Fitting a nanobody to an anti-sigma factor antagonist

How does a binder cover a partly helical surface where greasy isoleucines and small alanines lie among serines and an asparagine? It has to bury the hydrocarbon while leaving the polar groups with partners, either its own or water. Here that surface belongs to an anti-sigma factor antagonist from Pseudonocardiaceae, and the binder is a 118-residue nanobody.

Target sequence: MTEHTTGRVTTTELDDGLLLVHVSGSLDAASHRPVAAELNALFERRPPSMVLDLREVDFMGSAGIALLINAKHRAGRLGTPFAVVADSRSVLRPLQISQVDGALPVHPTVDAAVAAVRLVST

Starting nanobody: QVQLVETGGGLVQPGGSLKLSCAASGSTSGIFLLGWYRQAPGKQRELVATMNRRGDILSEDSVKGRFTISRDNAKNTVYLQMNSLKPEDTAVYYCNALVILGGAEAYWGQGTQVTVSS

Modelled complex:
């Protein structure tokens, strides 16, 4: 057993108040709950935009997919520009099969995701 | 709410076969993905095979050609036919549903043990 069986969150605030949210560990039935709680708290701060960085996530099950869909819906309700960074097989394959209509704006790099949310914010 | 009930696990020799079943009940019209994951002791849970609403299938490379996922829509039941079993297939197999009805939620069965040993 390793520490990455629990999802973990750290944040970086950029110049314009954009929250870059780094997620690591696994997102499954038990481990996704702390990440969901932290994301809700971050949305309550009303950031001008948010980017979820999933490059350090080593497992994503359907609970993780559900978490991402719900986060995007929350961002939409709040008017918060939102994007996701993913470049690993552990995240991309589950997202691909879900066929959630492109509602998750996934980018291969942090720079691309940040550029995308800043374009919407201007 | 969706409930998932699994059957079909057991002990089998290498080269053998098993068929797992998962019956879904409740709000099944909202199921976007229905399929199987597995978790060996001390390992991360991994996708085995899943099916979306269109019938498209995604499966792990290590099981392609050996495992077949299928669905009986009339019974809201998904099956995993497991052939040519190897010791590395030993794991707890979980049925899983991604449900989207407004919000999204994942449901898991309780798991069924598959043990492949000589």
């Amino acid at each position: 057993m390793t520490e990455h069986t629990t999802g973990r969150v750290t944040t970086t605030e950029l110049d314009d108040g954009l929250l870059l949210v780094h997620v690591s560990g696994s997102l499954d039935a038990a481990s996704h709950r702390p990440v969901a709680a932290e994301l809700n708290a971050l949305f309550e701060r009303r950031p001008p935009s948010m980017v979820l960085d999933l490059r350090e996530v080593d497992f994503m099950g359907s609970a993780g997919i559900a978490l991402l869909i719900n986060a995007k819906h929350r961002a939409g309700r709040l008017g918060t520009p939102f994007a996701v960074v993913a470049d690993s097989r552990s995240v991309l394959r589950p997202l691909q099969i879900s066929q959630v209509d492109g509602a998750l704006p996934v980018h291969p790099t942090v720079d691309a995701a940040v550029a995308a949310v800043r374009l919407v914010s201007t | 709410q969706v409930q998932l009930v699994e059957t079909g696990g057991g002990l089998v020799q290498p080269g053998g076969s098993l068929k797992l079943s998962c019956a879904a009940s409740g709000s099944t019209s909202g199921i976007f993905l229905l399929g199987w994951y597995r978790q060996a002791p001390g390992k991360q849970r991994e996708l085995v095979a899943t099916m979306n609403r269109r019938g498209d299938i995604l499966s792990e490379d290590s099981v392609k050609g050996r495992f077949t996922i299928s669905r009986d829509n009339a019974k809201n039941t998904v099956y995993l036919q497991m052939n040519s079993l190897k010791p590395e297939d030993t794991a707890v197999y979980y049925c899983n549903a991604l449900v989207i009805l407004g919000g999204a939620e994942a449901y898991w069965g309780q798991g069924t043990q598959v043990t492949v040993s000589s």

Residues are numbered sequentially along each chain, without an antibody scheme. All structures are computed, and every outcome comes from comparing predicted interfaces rather than from measurement. Each round edits the working design, the best one so far, which is initially the starting nanobody.

1. Are N52W and I100W together predicted to compromise binding relative to the working design? Yes, severely. Asn52 in CDR2 hydrogen-bonds to the target's Gln99, and Ile100 in CDR3 rests on the target's Ile69. With both turned into tryptophan, the nanobody has no reliable placement. The large rings may not fit, though neither can be blamed individually. Both edits are dropped.

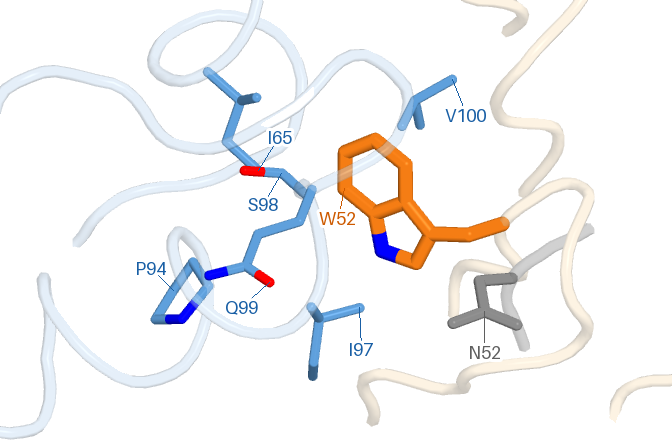
N52W with the old side chain in gray, the new one in orange, and target residues including Ile97, Ser98 and Gln99 in blue. Dashes in these pictures mark polar contacts in a single prediction; the text counts only contacts that most of the models share.

2. Will A104T let the binder engage the target more strongly? No, far less strongly, according to the prediction. Ala104 in CDR3 nestles against target Ala66 and Ile69 while its backbone hydrogen-bonds to target Asn70. Threonine yields no dependable complex, perhaps because its branched side chain needs more room than a methyl group. Alanine stays.

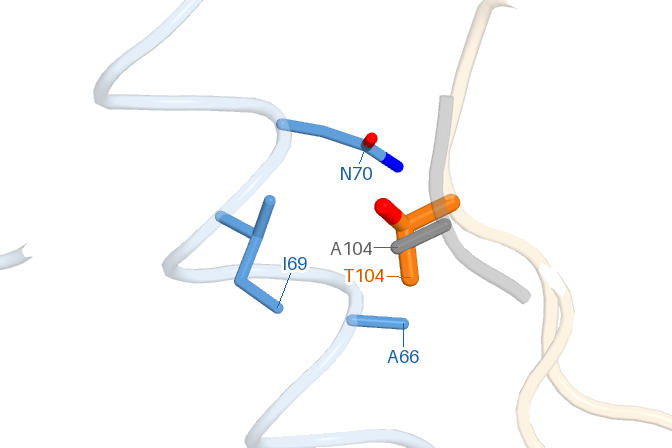
A104T beside target Ala66, Ile69 and Asn70.

3. Tighter or looser predicted binding after A106Y? Much looser. Ala106 in CDR3 lies against target Ser62 and Ala63. Tyrosine keeps those contacts and adds packing and a hydrogen bond with target His32. Elsewhere, binder Leu47 meets target Phe59, but binder Lys64 comes near the similarly positive target Arg89. That repulsion or the ring's bulk may outweigh the gains, although the local contacts do not explain the loss. The edit is discarded.

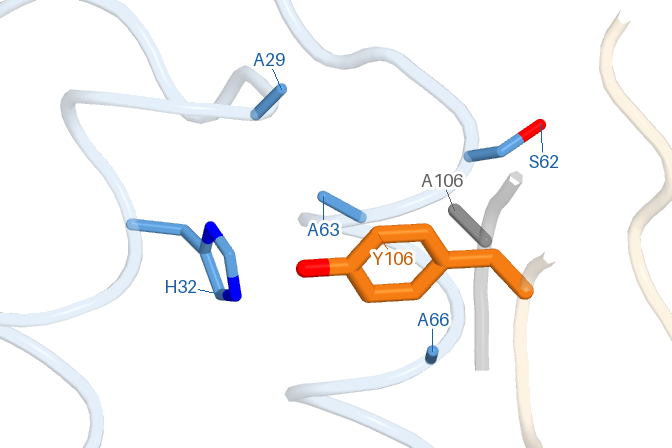
A106Y near target His32, Ser62 and Ala63.

4. With L98Q, is binding tightened or loosened? Greatly loosened, by the look of the prediction. Leu98 in CDR3 covers target Ser62, Ile65 and Ala66. Glutamine hydrogen-bonds to that serine but leaves the nonpolar pair, the nanobody shifts, and binder Ile100 loses target Ile69. A polar amide seems a poor substitute for hydrocarbon on this patch, so leucine remains.

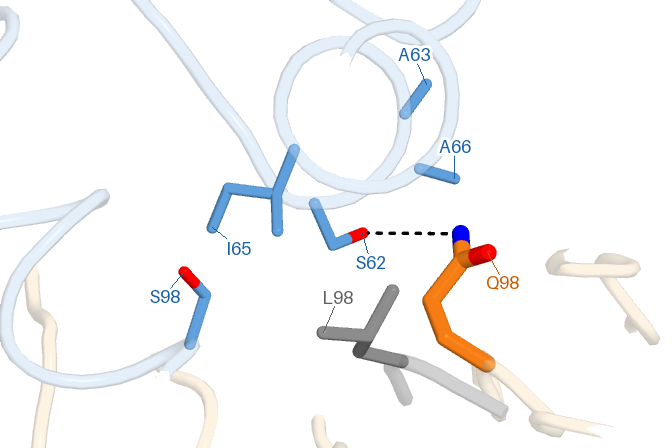
L98Q against target Ser62, Ile65 and Ala66.

5. At a best estimate, does A104L strengthen, weaken or preserve binding? It weakens it sharply, by this computed estimate. Alanine's close fit to target Ala66, Ile69 and Asn70 gives way to an uncertain placement. Since polar threonine and nonpolar leucine both fare badly at this CDR3 position, size is the likelier problem. The working design is unchanged.

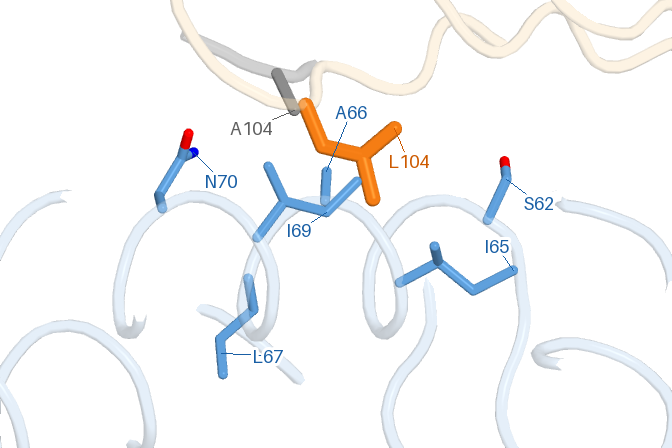
A104L laid onto the earlier design's pose, near target Ala66, Ile69 and Asn70.

6. Might the variant with L33I and G102P be expected to bind more poorly? Yes, much poorer binding is expected. In CDR1, isoleucine meets target Ile97 and Ser98 just as Leu33 does. In CDR3, proline only grazes target His73, like Gly102. The contacts therefore leave the result unexplained. Branching nearer the backbone or proline's restricted geometry could be responsible, and neither edit is kept.

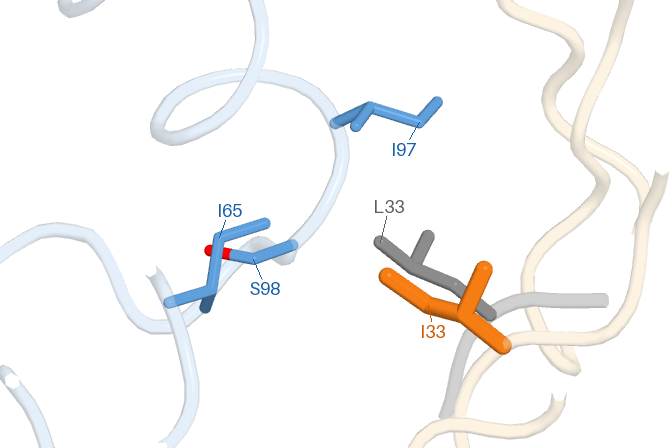
L33I beside target Ile65, Ile97 and Ser98.

7. Do L58M and L98I compromise modelled binding? Yes, by a wide margin. In CDR2, methionine keeps Leu58's contact with target Ile97 but trades target Arg93 for Gln96. In CDR3, isoleucine holds target Ile65 but loses Ser62 and Ala66. The nanobody moves, separating its Leu33 from target Ile97 and its Trp108 from target Ala29. Both replacements are hydrophobic, so shape probably matters at one or both positions. Both leucines stay.

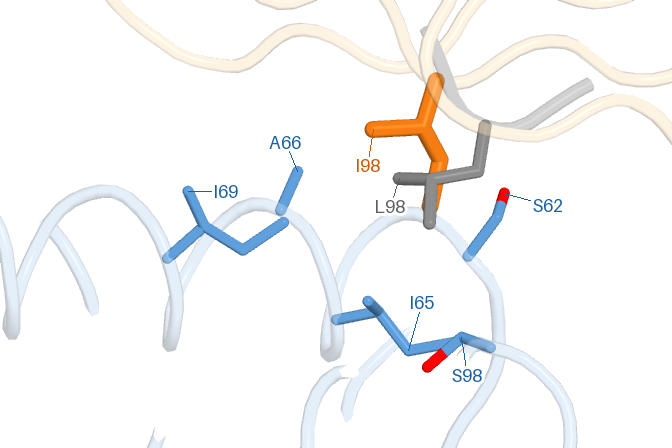
L98I among target Ser62, Ile65, Ala66 and Ile69.

8. Will L33Y let the binder engage the target more strongly? No, it is predicted to engage far less strongly. Leu33 in CDR1 sits against target Ile97 and Ser98, whereas the tyrosine variant cannot be placed with confidence. A long, rigid ring plausibly overfills a space that suits leucine. The edit is set aside.

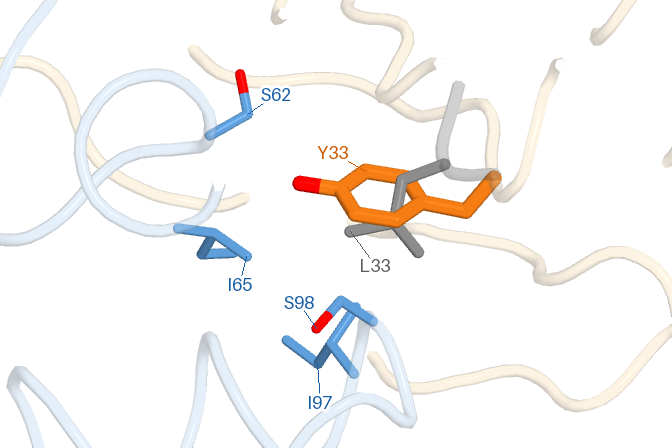
L33Y near target Ile65, Ile97 and Ser98.

9. Tighter or looser predicted binding after G103L? Tighter. Gly103 in CDR3 has no side chain and hardly reaches target Asn70. Leucine lies against both Asn70 and His73 on that helix, probably covering surface that glycine leaves open. G103L enters the working design.

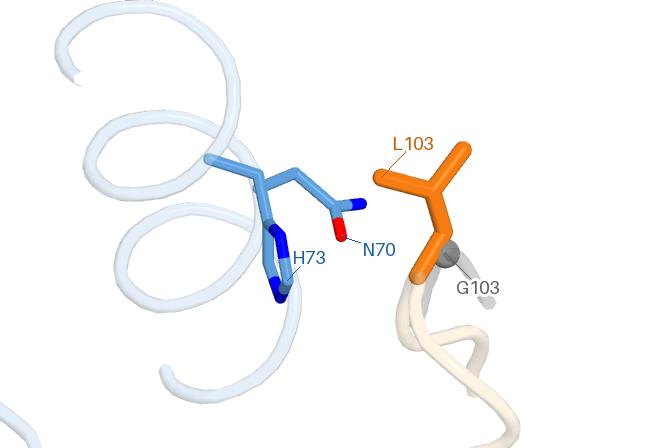
G103L beside target Asn70 and His73.

10. With L58I, is modelled binding tightened or loosened? Seemingly neither. Either isomer at this CDR2 position rests on target Arg93 and Ile97. Elsewhere, binder Tyr37 exchanges target Gly61 for packing and a hydrogen bond with Asp28, and binder Asn52 loses its packing against target Gln99. These changes appear to balance or matter little, and Leu58 is retained.

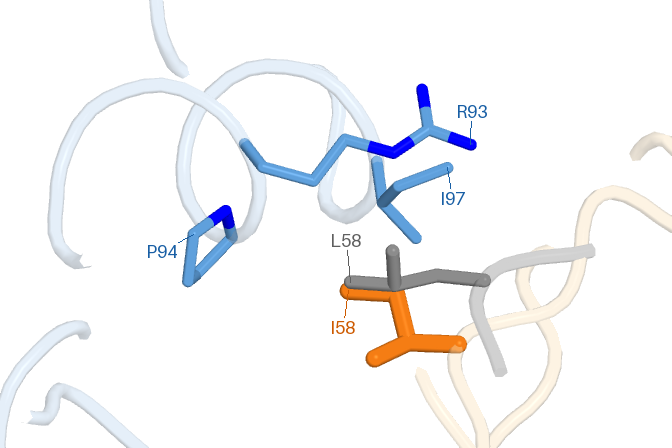
L58I against target Arg93, Pro94 and Ile97.

11. At a best estimate, do N96S and L103H strengthen, weaken or preserve binding? They roughly preserve it, by this prediction. Both are in CDR3. The shorter serine gives up Asn96's hydrogen bond to target Ser62. Histidine loses Leu103's contact with target His73 but stays against target Asn70 and hydrogen-bonds to it. Each edit may be harmless, or a gain may offset a loss. Neither is carried forward.

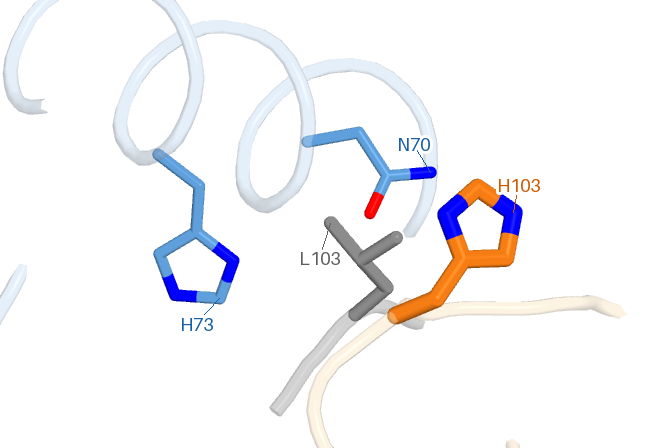
L103H beside target Asn70 and His73.

12. Might the variant with F32R and A106S be expected to bind more poorly? No, it is expected to bind better. Phe32 in CDR1 merely brushes target Ser98, whereas arginine hydrogen-bonds to that residue's backbone. In CDR3, serine keeps Ala106's fit against target Ser62 and Ala63 and adds a hydrogen bond to Ser62 with little extra bulk. Either new bond could account for the gain, which comes despite lost packing between binder Asn52 and target Gln99. Both edits join G103L in the working design.

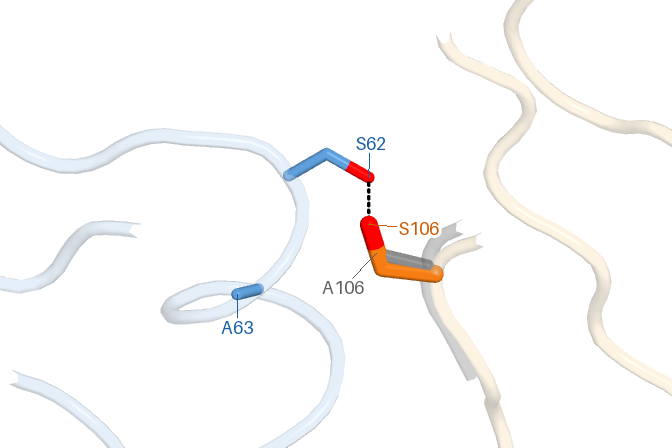
A106S beside target Ser62 and Ala63.

13. Do L58I and I100V compromise predicted binding? No, the variant about matches the working design. Leu58 in CDR2 now touches target Arg93, Pro94 and Ile97, as does isoleucine, and the smaller valine in CDR3 still reaches target Ile69. The backbone of binder Ile57 gains a hydrogen bond to target Arg93, while binder Tyr37 leaves target Gly61. Largely conserved packing probably explains the tie, and neither edit is adopted.

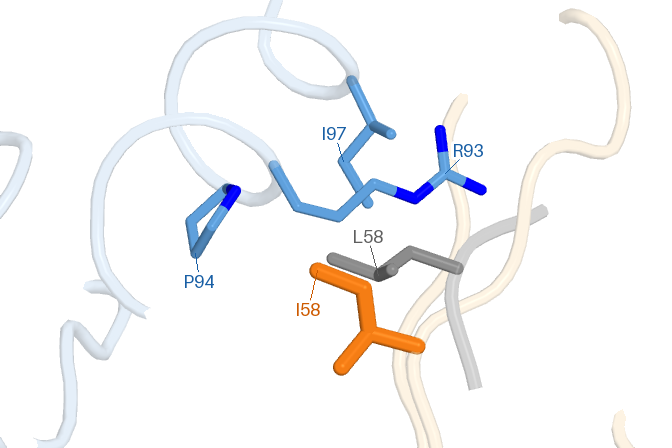
L58I near target Arg93, Pro94 and Ile97.

14. Will L34M and L58I let the binder engage the target more strongly? No, about as strongly, as modelled. Position 34 in CDR1 makes no lasting contact with the target as either leucine or methionine. Binder Ile58 keeps leucine's partners, and again Ile57 bonds to target Arg93 as Tyr37 parts from target Gly61. The same exchange seems to bring no net benefit, so the working design stands.

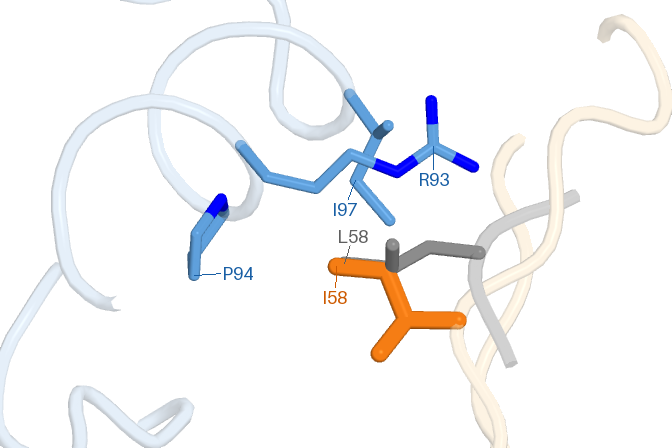
L58I with target Arg93, Pro94 and Ile97.

15. Tighter or looser predicted binding after N96K? Far looser. Asn96 in CDR3 hydrogen-bonds to target Ser62, but with lysine no trustworthy arrangement emerges. Serine also forfeits that bond in round 11, alongside another edit, without such a penalty. Lysine's length or charge is thus the more likely cause, and asparagine stays.

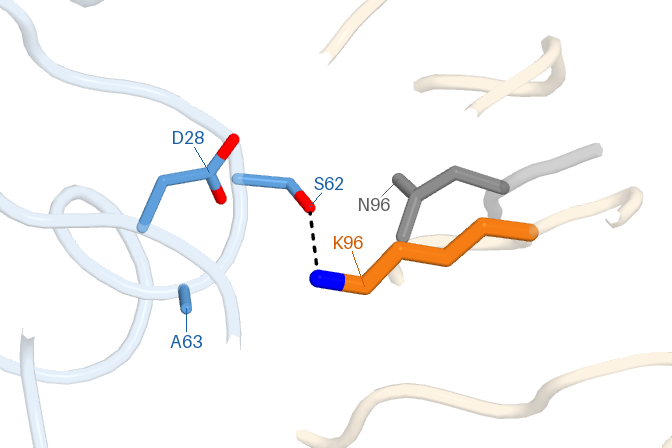
N96K near target Asp28, Ser62 and Ala63.

16. With R32F and L103G, is binding tightened or loosened? Loosened, by the look of the prediction. Both edits restore starting residues. CDR1 loses its hydrogen bond to the backbone of target Ser98, CDR3 only skims target Asn70 and His73, and binder Tyr37 leaves target Gly61. This supports the joint value of Arg32 and Leu103 without separating their shares, and both remain.

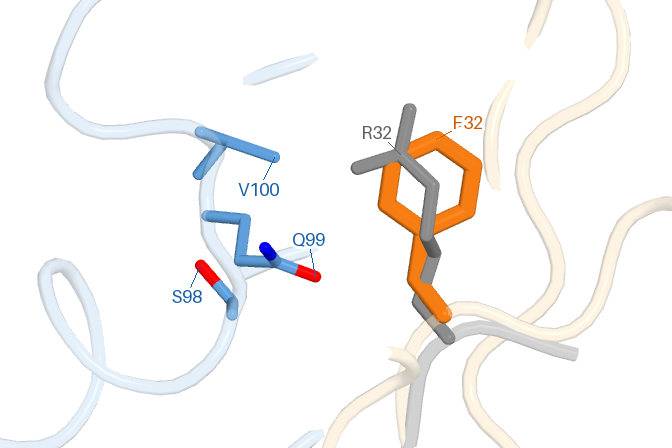
R32F beside target Ser98, Gln99 and Val100.

The best design overall comes from round 12. It carries F32R, G103L and A106S, has a confidently modelled interface, and is predicted to bind far better than the start.

Final nanobody: QVQLVETGGGLVQPGGSLKLSCAASGSTSGIRLLGWYRQAPGKQRELVATMNRRGDILSEDSVKGRFTISRDNAKNTVYLQMNSLKPEDTAVYYCNALVILGLAESYWGQGTQVTVSS

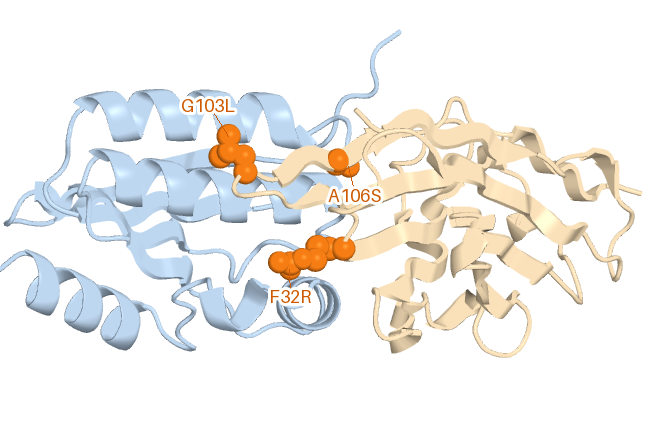
The whole final complex, with the target in pale blue, the binder in pale orange, and the side chains changed by F32R, G103L and A106S as orange spheres.

What, then, does this target want from a binder? The predictions favor an aliphatic core. Binder Leu98, Ile100 and Ala104 cover target Ile65, Ala66 and Ile69, while binder Leu33 and Leu58 gather around target Ile97. Leucine is the best supported choice at binder positions 33 and 98, and position 104 appears to need alanine's small size. Isoleucine is tolerated at 58, as is valine at 100 alongside it. In the framework, Tyr37, Leu47 and Trp108 extend the interface to target Gly61, Phe59 and Ala29, respectively, although no edit tests them.

Around that core, the predictions favor a side chain at binder position 103 that reaches target Asn70, as leucine does while also covering His73. They also favor hydrogen bonds that leave the core packing intact: binder Arg32 to the backbone of target Ser98 and binder Ser106 to target Ser62, introduced as a pair. A compact, neutral polar residue suits binder position 96.

They disfavor threonine or leucine at binder position 104, tyrosine at 33 or 106, glutamine at 98 and lysine at 96. The combinations N52W with I100W, L33I with G102P, and L58M with L98I also fare poorly. An added hydrogen bond is no guarantee of better predicted binding, and the side chain that makes it apparently has to fit as well.